Reshaping a minibinder against a phage protein

The target surface is a patch of helices bordered by loops, where hydrophobic side chains lie among several lysines and arginines. It belongs to a phage protein, or possibly one domain of it, and the binder covering it is a helical miniprotein of 65 residues.

Target sequence: MAIYKDVMGTLVRVLAADNIDNSTKQSWQKLIDADLRQGGTGSTISVRDKFDYDCCLYALLHRELASAHWDVLVAKYSTHKANKVAAIGRLVSRMTSPAPQLFVFKALTAWAIPKLKGEQSGKRSTDMIVLPVEFYDMNTWDPDASPERTRRNWRAGIHKRLEQLEEAAVIHATEIFDAEQIFLDAA

Starting binder: MDEFLRRFAAIFKEFAEHPEKFSASDIEVFLLFLELLMPDATDEEDREILEKMYRRLEKELERRQ

Predicted structure:
Amino acid sequence: MAIYKDVMGTLVRVLAADNIDNSTKQSWQKLIDADLRQGGTGSTISVRDKFDYDCCLYALLHRELASAHWDVLVAKYSTHKANKVAAIGRLVSRMTSPAPQLFVFKALTAWAIPKLKGEQSGKRSTDMIVLPVEFYDMNTWDPDASPERTRRNWRAGIHKRLEQLEEAAVIHATEIFDAEQIFLDAA
Amino acid sequence: MDEFLRRFAAIFKEFAEHPEKFSASDIEVFLLFLELLMPDATDEEDREILEKMYRRLEKELERRQ
Repeated sequence: MAIYKDVMGTLVRVLAADNIDNSTKQSWQKLIDADLRQGGTGSTISVRDKFDYDCCLYALLHRELASAHWDVLVAKYSTHKANKVAAIGRLVSRMTSPAPQLFVFKALTAWAIPKLKGEQSGKRSTDMIVLPVEFYDMNTWDPDASPERTRRNWRAGIHKRLEQLEEAAVIHATEIFDAEQIFLDAA
Repeated sequence: MDEFLRRFAAIFKEFAEHPEKFSASDIEVFLLFLELLMPDATDEEDREILEKMYRRLEKELERRQ
């Protein structure tokens, strides 16, 4: 049985597995079938068993985390495009900020989907959402052209709230994992 | 999901009503988000709202070309 070692590694792995496409599932099925033909009697955990544990842990987190904590983790770490976008939208609705809603939306989206190299090459064929480079220019986030110092303060406040929420979510996830005894030899 | 779609529309009311006010890159991101969310819309009325928003944004990009 695969043993999870730490909270952040587990969260990233579990949420990165959120979007498994058909070709990935077919590859996992082929590995499982090959293992069965060879007798499957090793001491190592099979690919299917690791996937099943990650799916169970995903469901546990979704069930037990507060909705805001779940949303911030999905927005930042999920590879499932629709789930990620939906989580971003729910977070924008909950954000307390003096900034206009468009600014909040774009600041939060840019935080959750950081600028990446090669974004043009992978937009339609990758597991990741790729945004136009211009989206990351804060000067384009406020059509009312508020002073730059004001915009910087708005972005900093939004980022701070998101970082605090993520930290709280990780603490809560740690408590859930400890209660379920997910980690071997964690002490 | 239906509550999320209503909140999404409320957040981006200005996008939905006045797409001409926004950059091409903003409109492209909005179209991407709509494409990702439309398959999960189960209510026919909600789907029609998202489709109308999508077509409005598409027409604005075409107009700029």

All structures and outcomes here come from model predictions, and none from experiment.

The binder's first helix lies along target residues A86 to S93 and reaches L102 and F105. Its second helix runs from target P132 and K106 across to K81 and V85. Each candidate is built from the best design so far, called the reference, and compared with it. Substitutions always refer to the binder.

The first candidate is V29F, at a second-helix valine that rests against target L131, P132 and F135. The mutant is predicted to bind far less avidly than the reference. The phenylalanine keeps F135 but trades L131 and P132 for F105 and T109, and binder S25 also leaves P132. The ring is probably too large for the valine's niche.

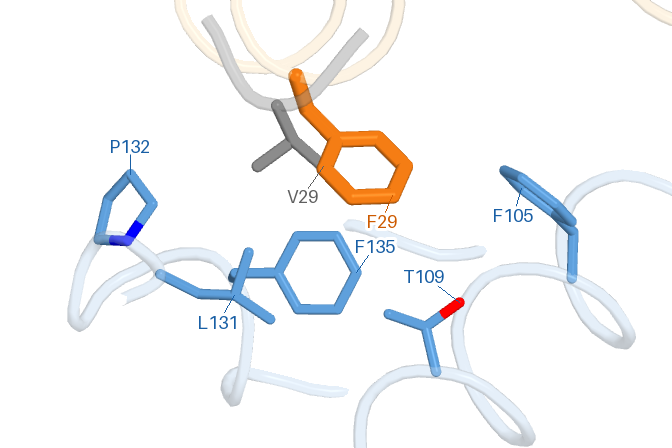
V29F beside target F105, T109, L131, P132 and F135, with the old side chain gray, the new one orange and target residues blue. These views use one predicted model apiece and draw its polar contacts as dashes; only those that persist from model to model count as bonds in the text.

D26I/E28D replaces an aspartate that forms a salt bridge with target K106 and a glutamate that only grazes P132. Checked in silico, it looks like a major downgrade. The model cannot place this binder with confidence. Isoleucine cannot pair with a lysine's charge, so the lost bridge is the likelier cause, though the two substitutions are not separated.

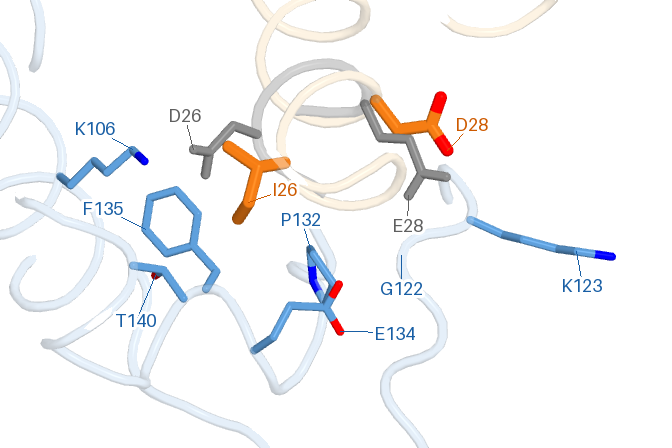
D26I/E28D, with target residues including K106, P132 and E134.

Next comes L32F/F33Y/L37M. Binder L32 brushes the target's I129 to L131 loop, F33 sits on V85, F105 and T109, and L37 meets V85 and A86. The predicted outcome is a steep decline in binding. No reliable pose emerges. A hydroxyl at position 33 might be hard to bury in such hydrophobic surroundings, but any of the three could be responsible.

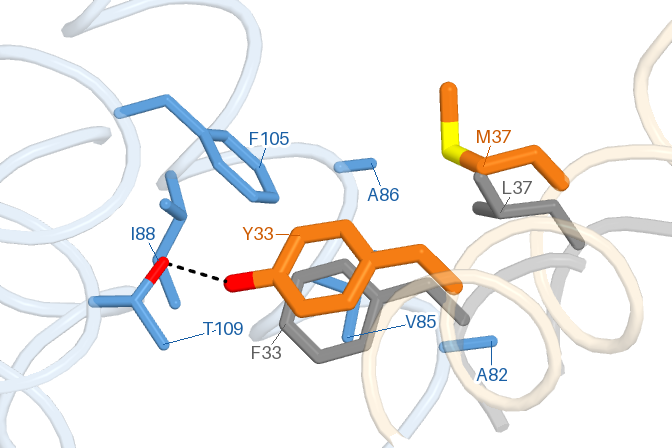
F33Y and L37M, with target residues including V85, A86, F105 and T109.

R7D/S25D/E28K alters an arginine lying against target S93, along with a serine on P132 and the glutamate skimming it. Per the model, affinity probably stays about the same. D7 hydrogen-bonds to S93, D25 keeps P132 but approaches the like charge of target E134, and K28 finds no lasting partner. These positions may be tolerant, or a gain and a repulsion may cancel.

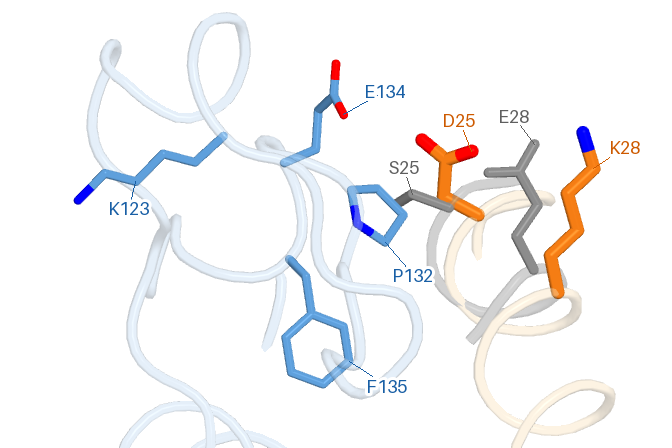
S25D and E28K near target K123, P132, E134 and F135.

F4T/D26T/F33R replaces the phenylalanine over target A86 and G89, the partner of K106, and the ring on V85, F105 and T109. Relative to the reference, it greatly weakens the predicted association. The binder's placement becomes uncertain. Removing two aromatic rings and a salt bridge while putting a charge on a hydrophobic patch offers several plausible causes.

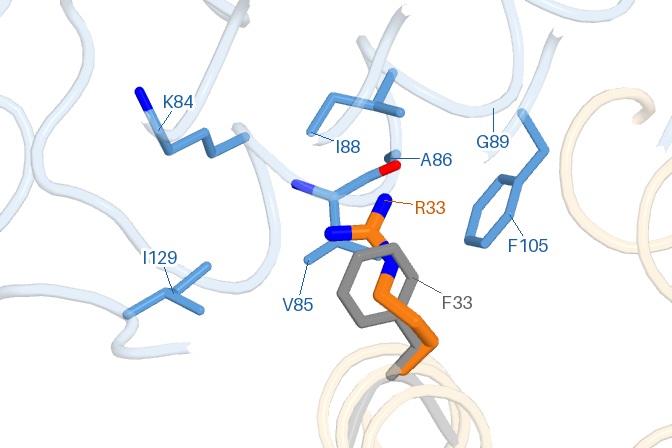
F33R laid onto the earlier design's pose, with target residues including V85, F105 and I129.

F12M swaps a first-helix ring that touches target F105. Compared with the reference, it produces roughly equivalent predicted binding. The methionine makes no persistent target contact, which suggests that the ring contributes little here. The reference is still the starting design.

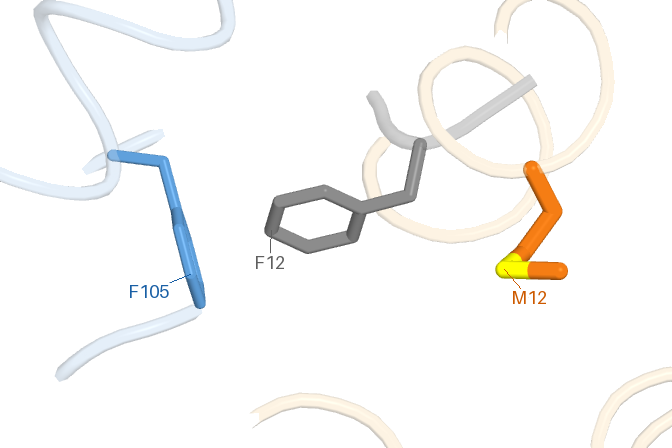
F12M beside target F105.

S25V changes the serine resting on target P132. The mutant is expected to bind more avidly than the reference. Valine keeps P132 and also reaches F135, although binder V29 slips off P132. A small hydrophobic side chain probably suits the proline and phenylalanine better than a hydroxyl does. S25V joins the reference.

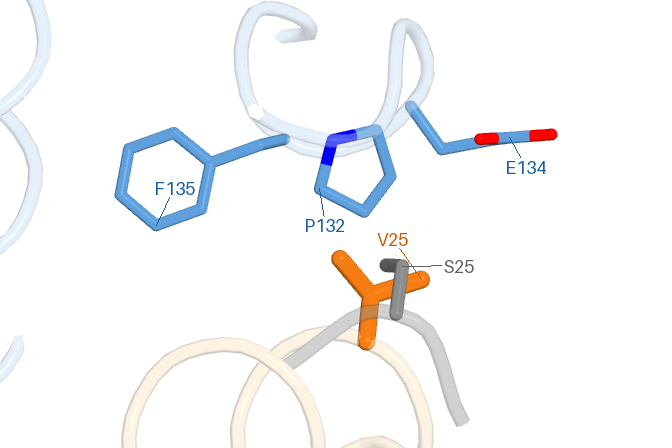
S25V beside target P132, E134 and F135.

In E3I/F22N/L36M, E3 has no regular target partner, the loop residue F22 covers target L102, and L36 lies against K81 and I129. In silico, this looks like a downgrade. I3 remains out of contact and M36 adds V85, but N22 lets go of L102. Losing that hydrophobic cover is a reasonable suspect, though it is not tested alone.

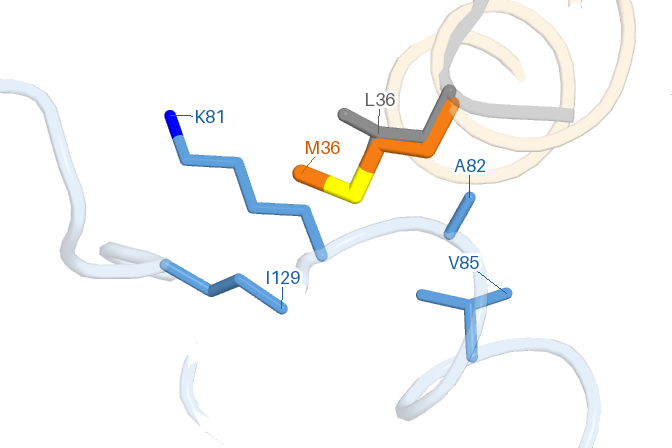
L36M among target K81, A82, V85 and I129.

L32Y/L36I/I49E combines the leucine skimming the target's I129 to L131 loop, the leucine on K81 and I129, and a third-helix residue away from the interface. The predicted outcome is an improvement in binding. Y32 settles onto I129 and L131, I36 adds A82 and V85 to the leucine's contacts, and E49 stays clear of the target. Fuller packing along the second helix is the likely reason, although no single substitution can take the credit. All three enter the reference.

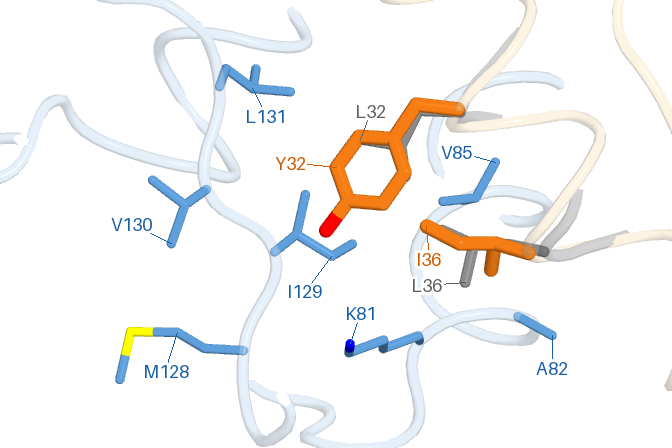
L36I and L32Y, with target residues including K81, A82, V85, I129 and L131.

A9H/F33L replaces an alanine now touching target G89 and the ring that now spans V85, F105, T109 and L131. Per the model, it probably lowers affinity. H9 makes no stable contact, and L33 retains only V85 and F105. Leucine may be too small to fill the ring's space, though the histidine could contribute too.

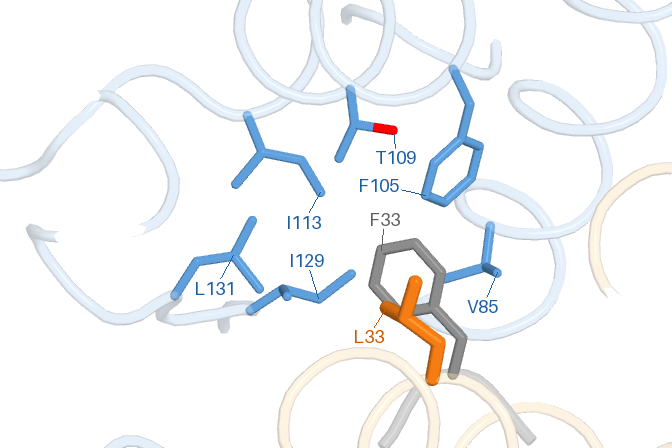
F33L, with target residues including V85, F105, T109 and L131.

A9H/F12M/F30Y changes the alanine on target G89, a ring now only brushing V85 and F105, and another ring lying on F105. The modelled association is weaker than the reference's. H9 and M12 sit out of contact, while Y30 keeps F105 and adds L102. Elsewhere, binder I11 leaves Q101, F15 leaves L102 and D40 loses a hydrogen bond to H80, although binder E3 and F4 gain contacts. With F12M neutral earlier, suspicion falls on the other two, but the contacts do not settle it.

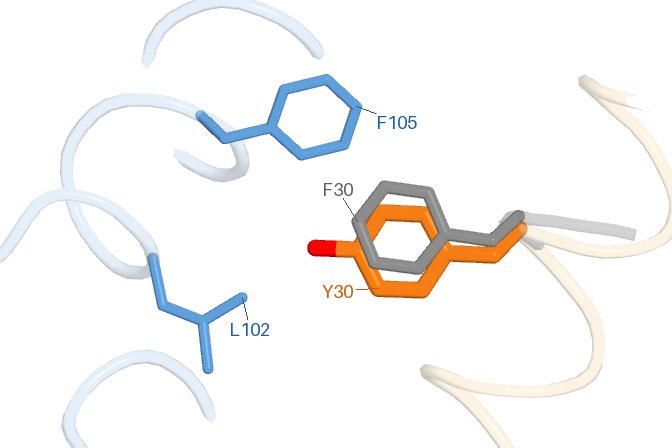
F30Y beside target L102 and F105.

A10N/A24S involves an alanine grazing target S93 and another with no consistent contact. It produces about equivalent predicted binding. Neither new side chain engages the target, and binder F15 loses L102 at no apparent cost. Both positions seem peripheral enough to accept small polar residues, and the reference stands.

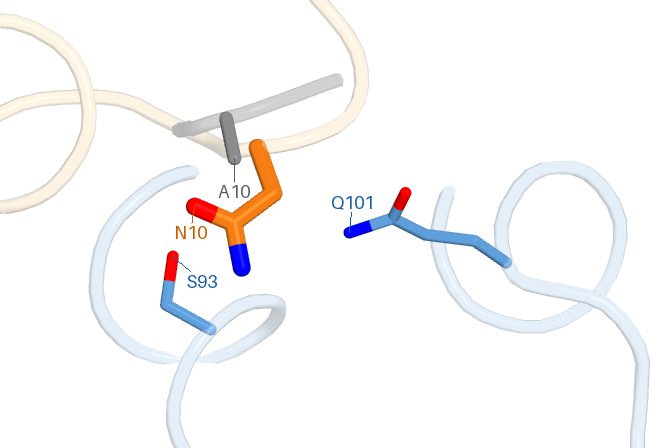
A10N near target S93 and Q101.

In R7D/F12Y/F33L, the arginine lightly touches target A86 and R90, F12 skims V85 and F105, and F33 bridges V85, F105, T109 and L131. The mutant is predicted to bind less avidly than the reference. D7 meets G89 and R90 and hydrogen-bonds to S93, Y12 has no firm contact, and L33 again gives up T109 and L131. The same loss in different company strengthens the case for phenylalanine at 33, without isolating it.

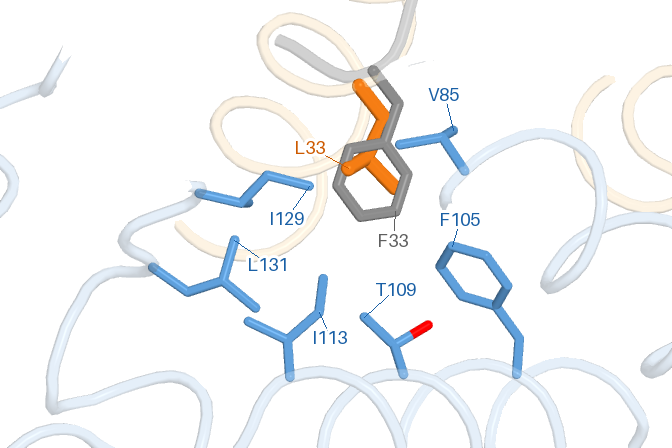
F33L, with target V85, F105, T109, I113, I129 and L131.

D26Y/L37M replaces the aspartate paired with target K106 and the leucine on A82, V85 and A86. The computed result looks like a severe downgrade. Y26 lies against L102, F105 and K106 but forms no salt bridge, and M37 loses A82. The added packing may be a poor exchange for the charge pair. Every candidate replacing D26 so far has fallen sharply, but so have both containing L37M, so the blame may be shared.

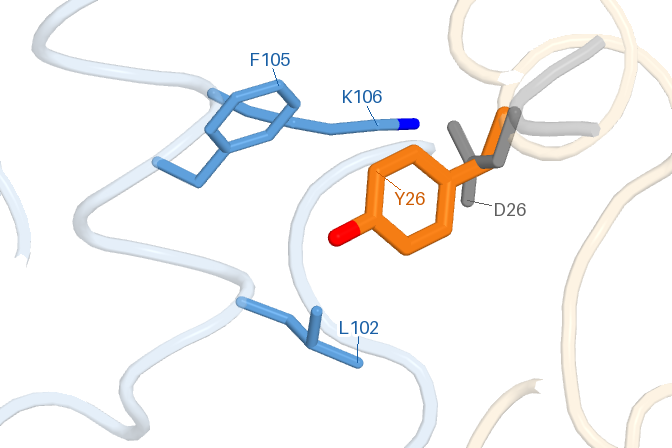
D26Y beside target L102, F105 and K106.

R6W/I36Y changes an arginine just reaching target R90 and the isoleucine nestled among K81, A82, V85 and I129. The predicted outcome is a large decline in binding. W6 finds no target partner, and Y36 holds only K81 and I129. Binder F33 also loses L131, and L37 loses A82. The tyrosine may be too bulky to sit close and may disturb its neighbors, though an effect of the tryptophan cannot be excluded.

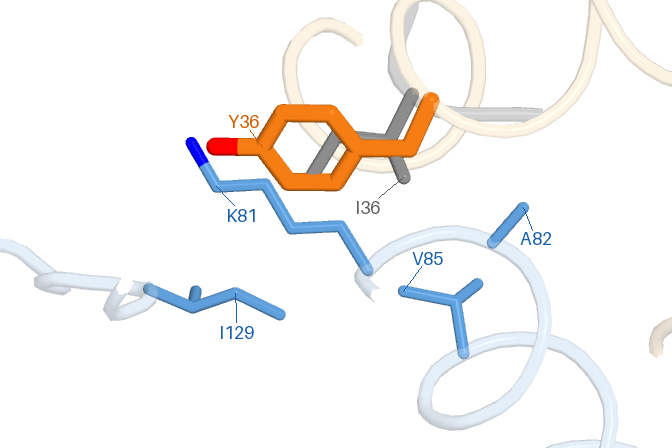
I36Y among target K81, A82, V85 and I129.

R7G/A9F replaces the arginine skimming target A86 and R90 and the alanine on G89. Per the model, it probably boosts affinity. G7 only grazes the target and F9 has no steady contact with it, so the benefit appears indirect. Binder F4 gains A82, A86 and a backbone hydrogen bond to R90, while I11 leaves Q101 and F105, and D26 keeps its bridge to K106 with less packing. Removing a long positive side chain near R90 may let the first helix reseat, but F9 could matter too. Both substitutions are carried into the reference.

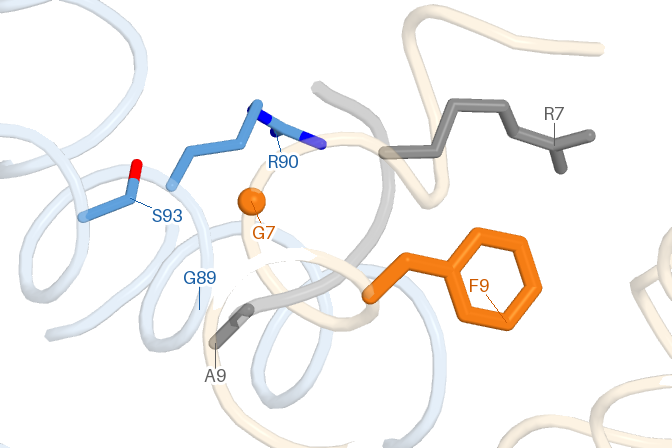
R7G/A9F near target G89, R90 and S93, with the old binder laid onto the new pose.

A10N/D40E/E44P alters the alanine near target S93, an aspartate against A82 and a third-helix glutamate clear of the target. It leaves the predicted association essentially unchanged. Each new residue mirrors the contacts of the old one, which fits the flat result, and none is kept.

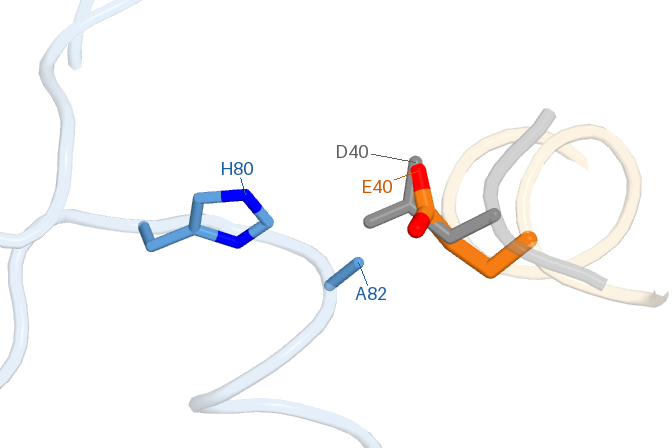
D40E near target H80 and A82.

M53V changes a third-helix methionine with no sustained target contact. Compared with the reference, it produces looser predicted binding. Valine does not engage the target either, yet binder F4 loses A82 and its hydrogen bond to R90, while F8 and I11 shift onto F105. The methionine may support the fold that positions the first helix, though the contacts cannot confirm this.

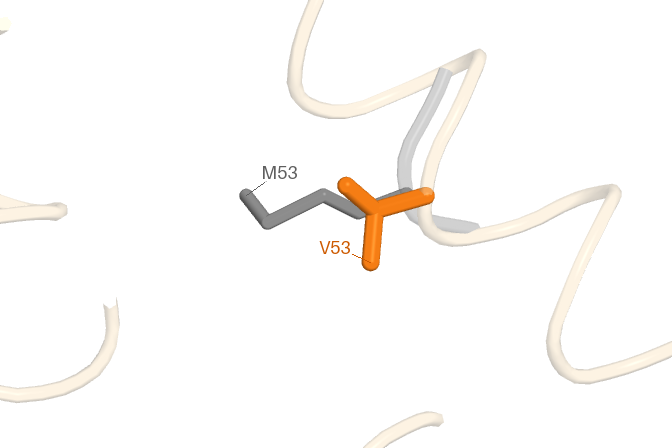
M53V, with no target residue close enough to be drawn.

The best design overall carries R7G/A9F/S25V/L32Y/L36I/I49E. It is predicted to bind far better than the start, with a confidently modelled interface.

Final binder: MDEFLRGFFAIFKEFAEHPEKFSAVDIEVFLYFLEILMPDATDEEDREELEKMYRRLEKELERRQ

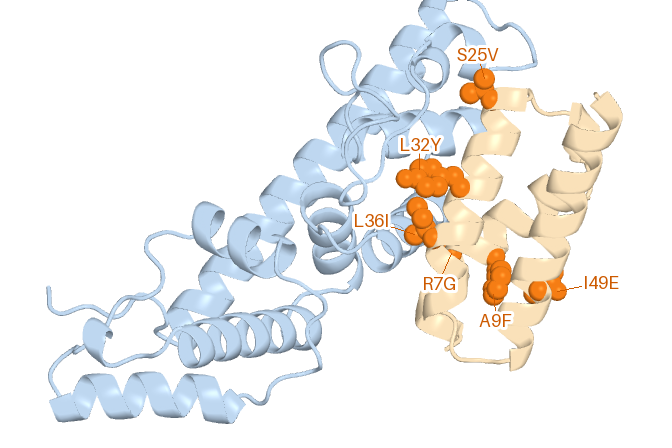
The final complex, with the target pale blue, the binder pale orange and side chains that differ from the start as orange spheres.

The predictions favor a largely hydrophobic second helix with closely fitted side chains. They favor valines at binder positions 25 and 29 against the target's P132 and neighboring residues, and phenylalanine at 33 over V85, F105 and T109. The best design also has tyrosine at 32 on I129 and L131, isoleucine at 36 and leucine at 37 against A82 and V85, and an aspartate at 26 paired with K106. Binder F4 and I11 seat the first helix, while F15, F22 and F30 cover target L102.

The predictions argue against a ring at 29 and against shortening M53 to valine, even though it lies away from the target. More tentatively, since these changes came with others, they discourage a ring at 36, losing the charge at 26, a polar residue at 22, methionine at 37 and any of the replacements tried for F33. Positions 10, 24 and 44 appear to leave more freedom.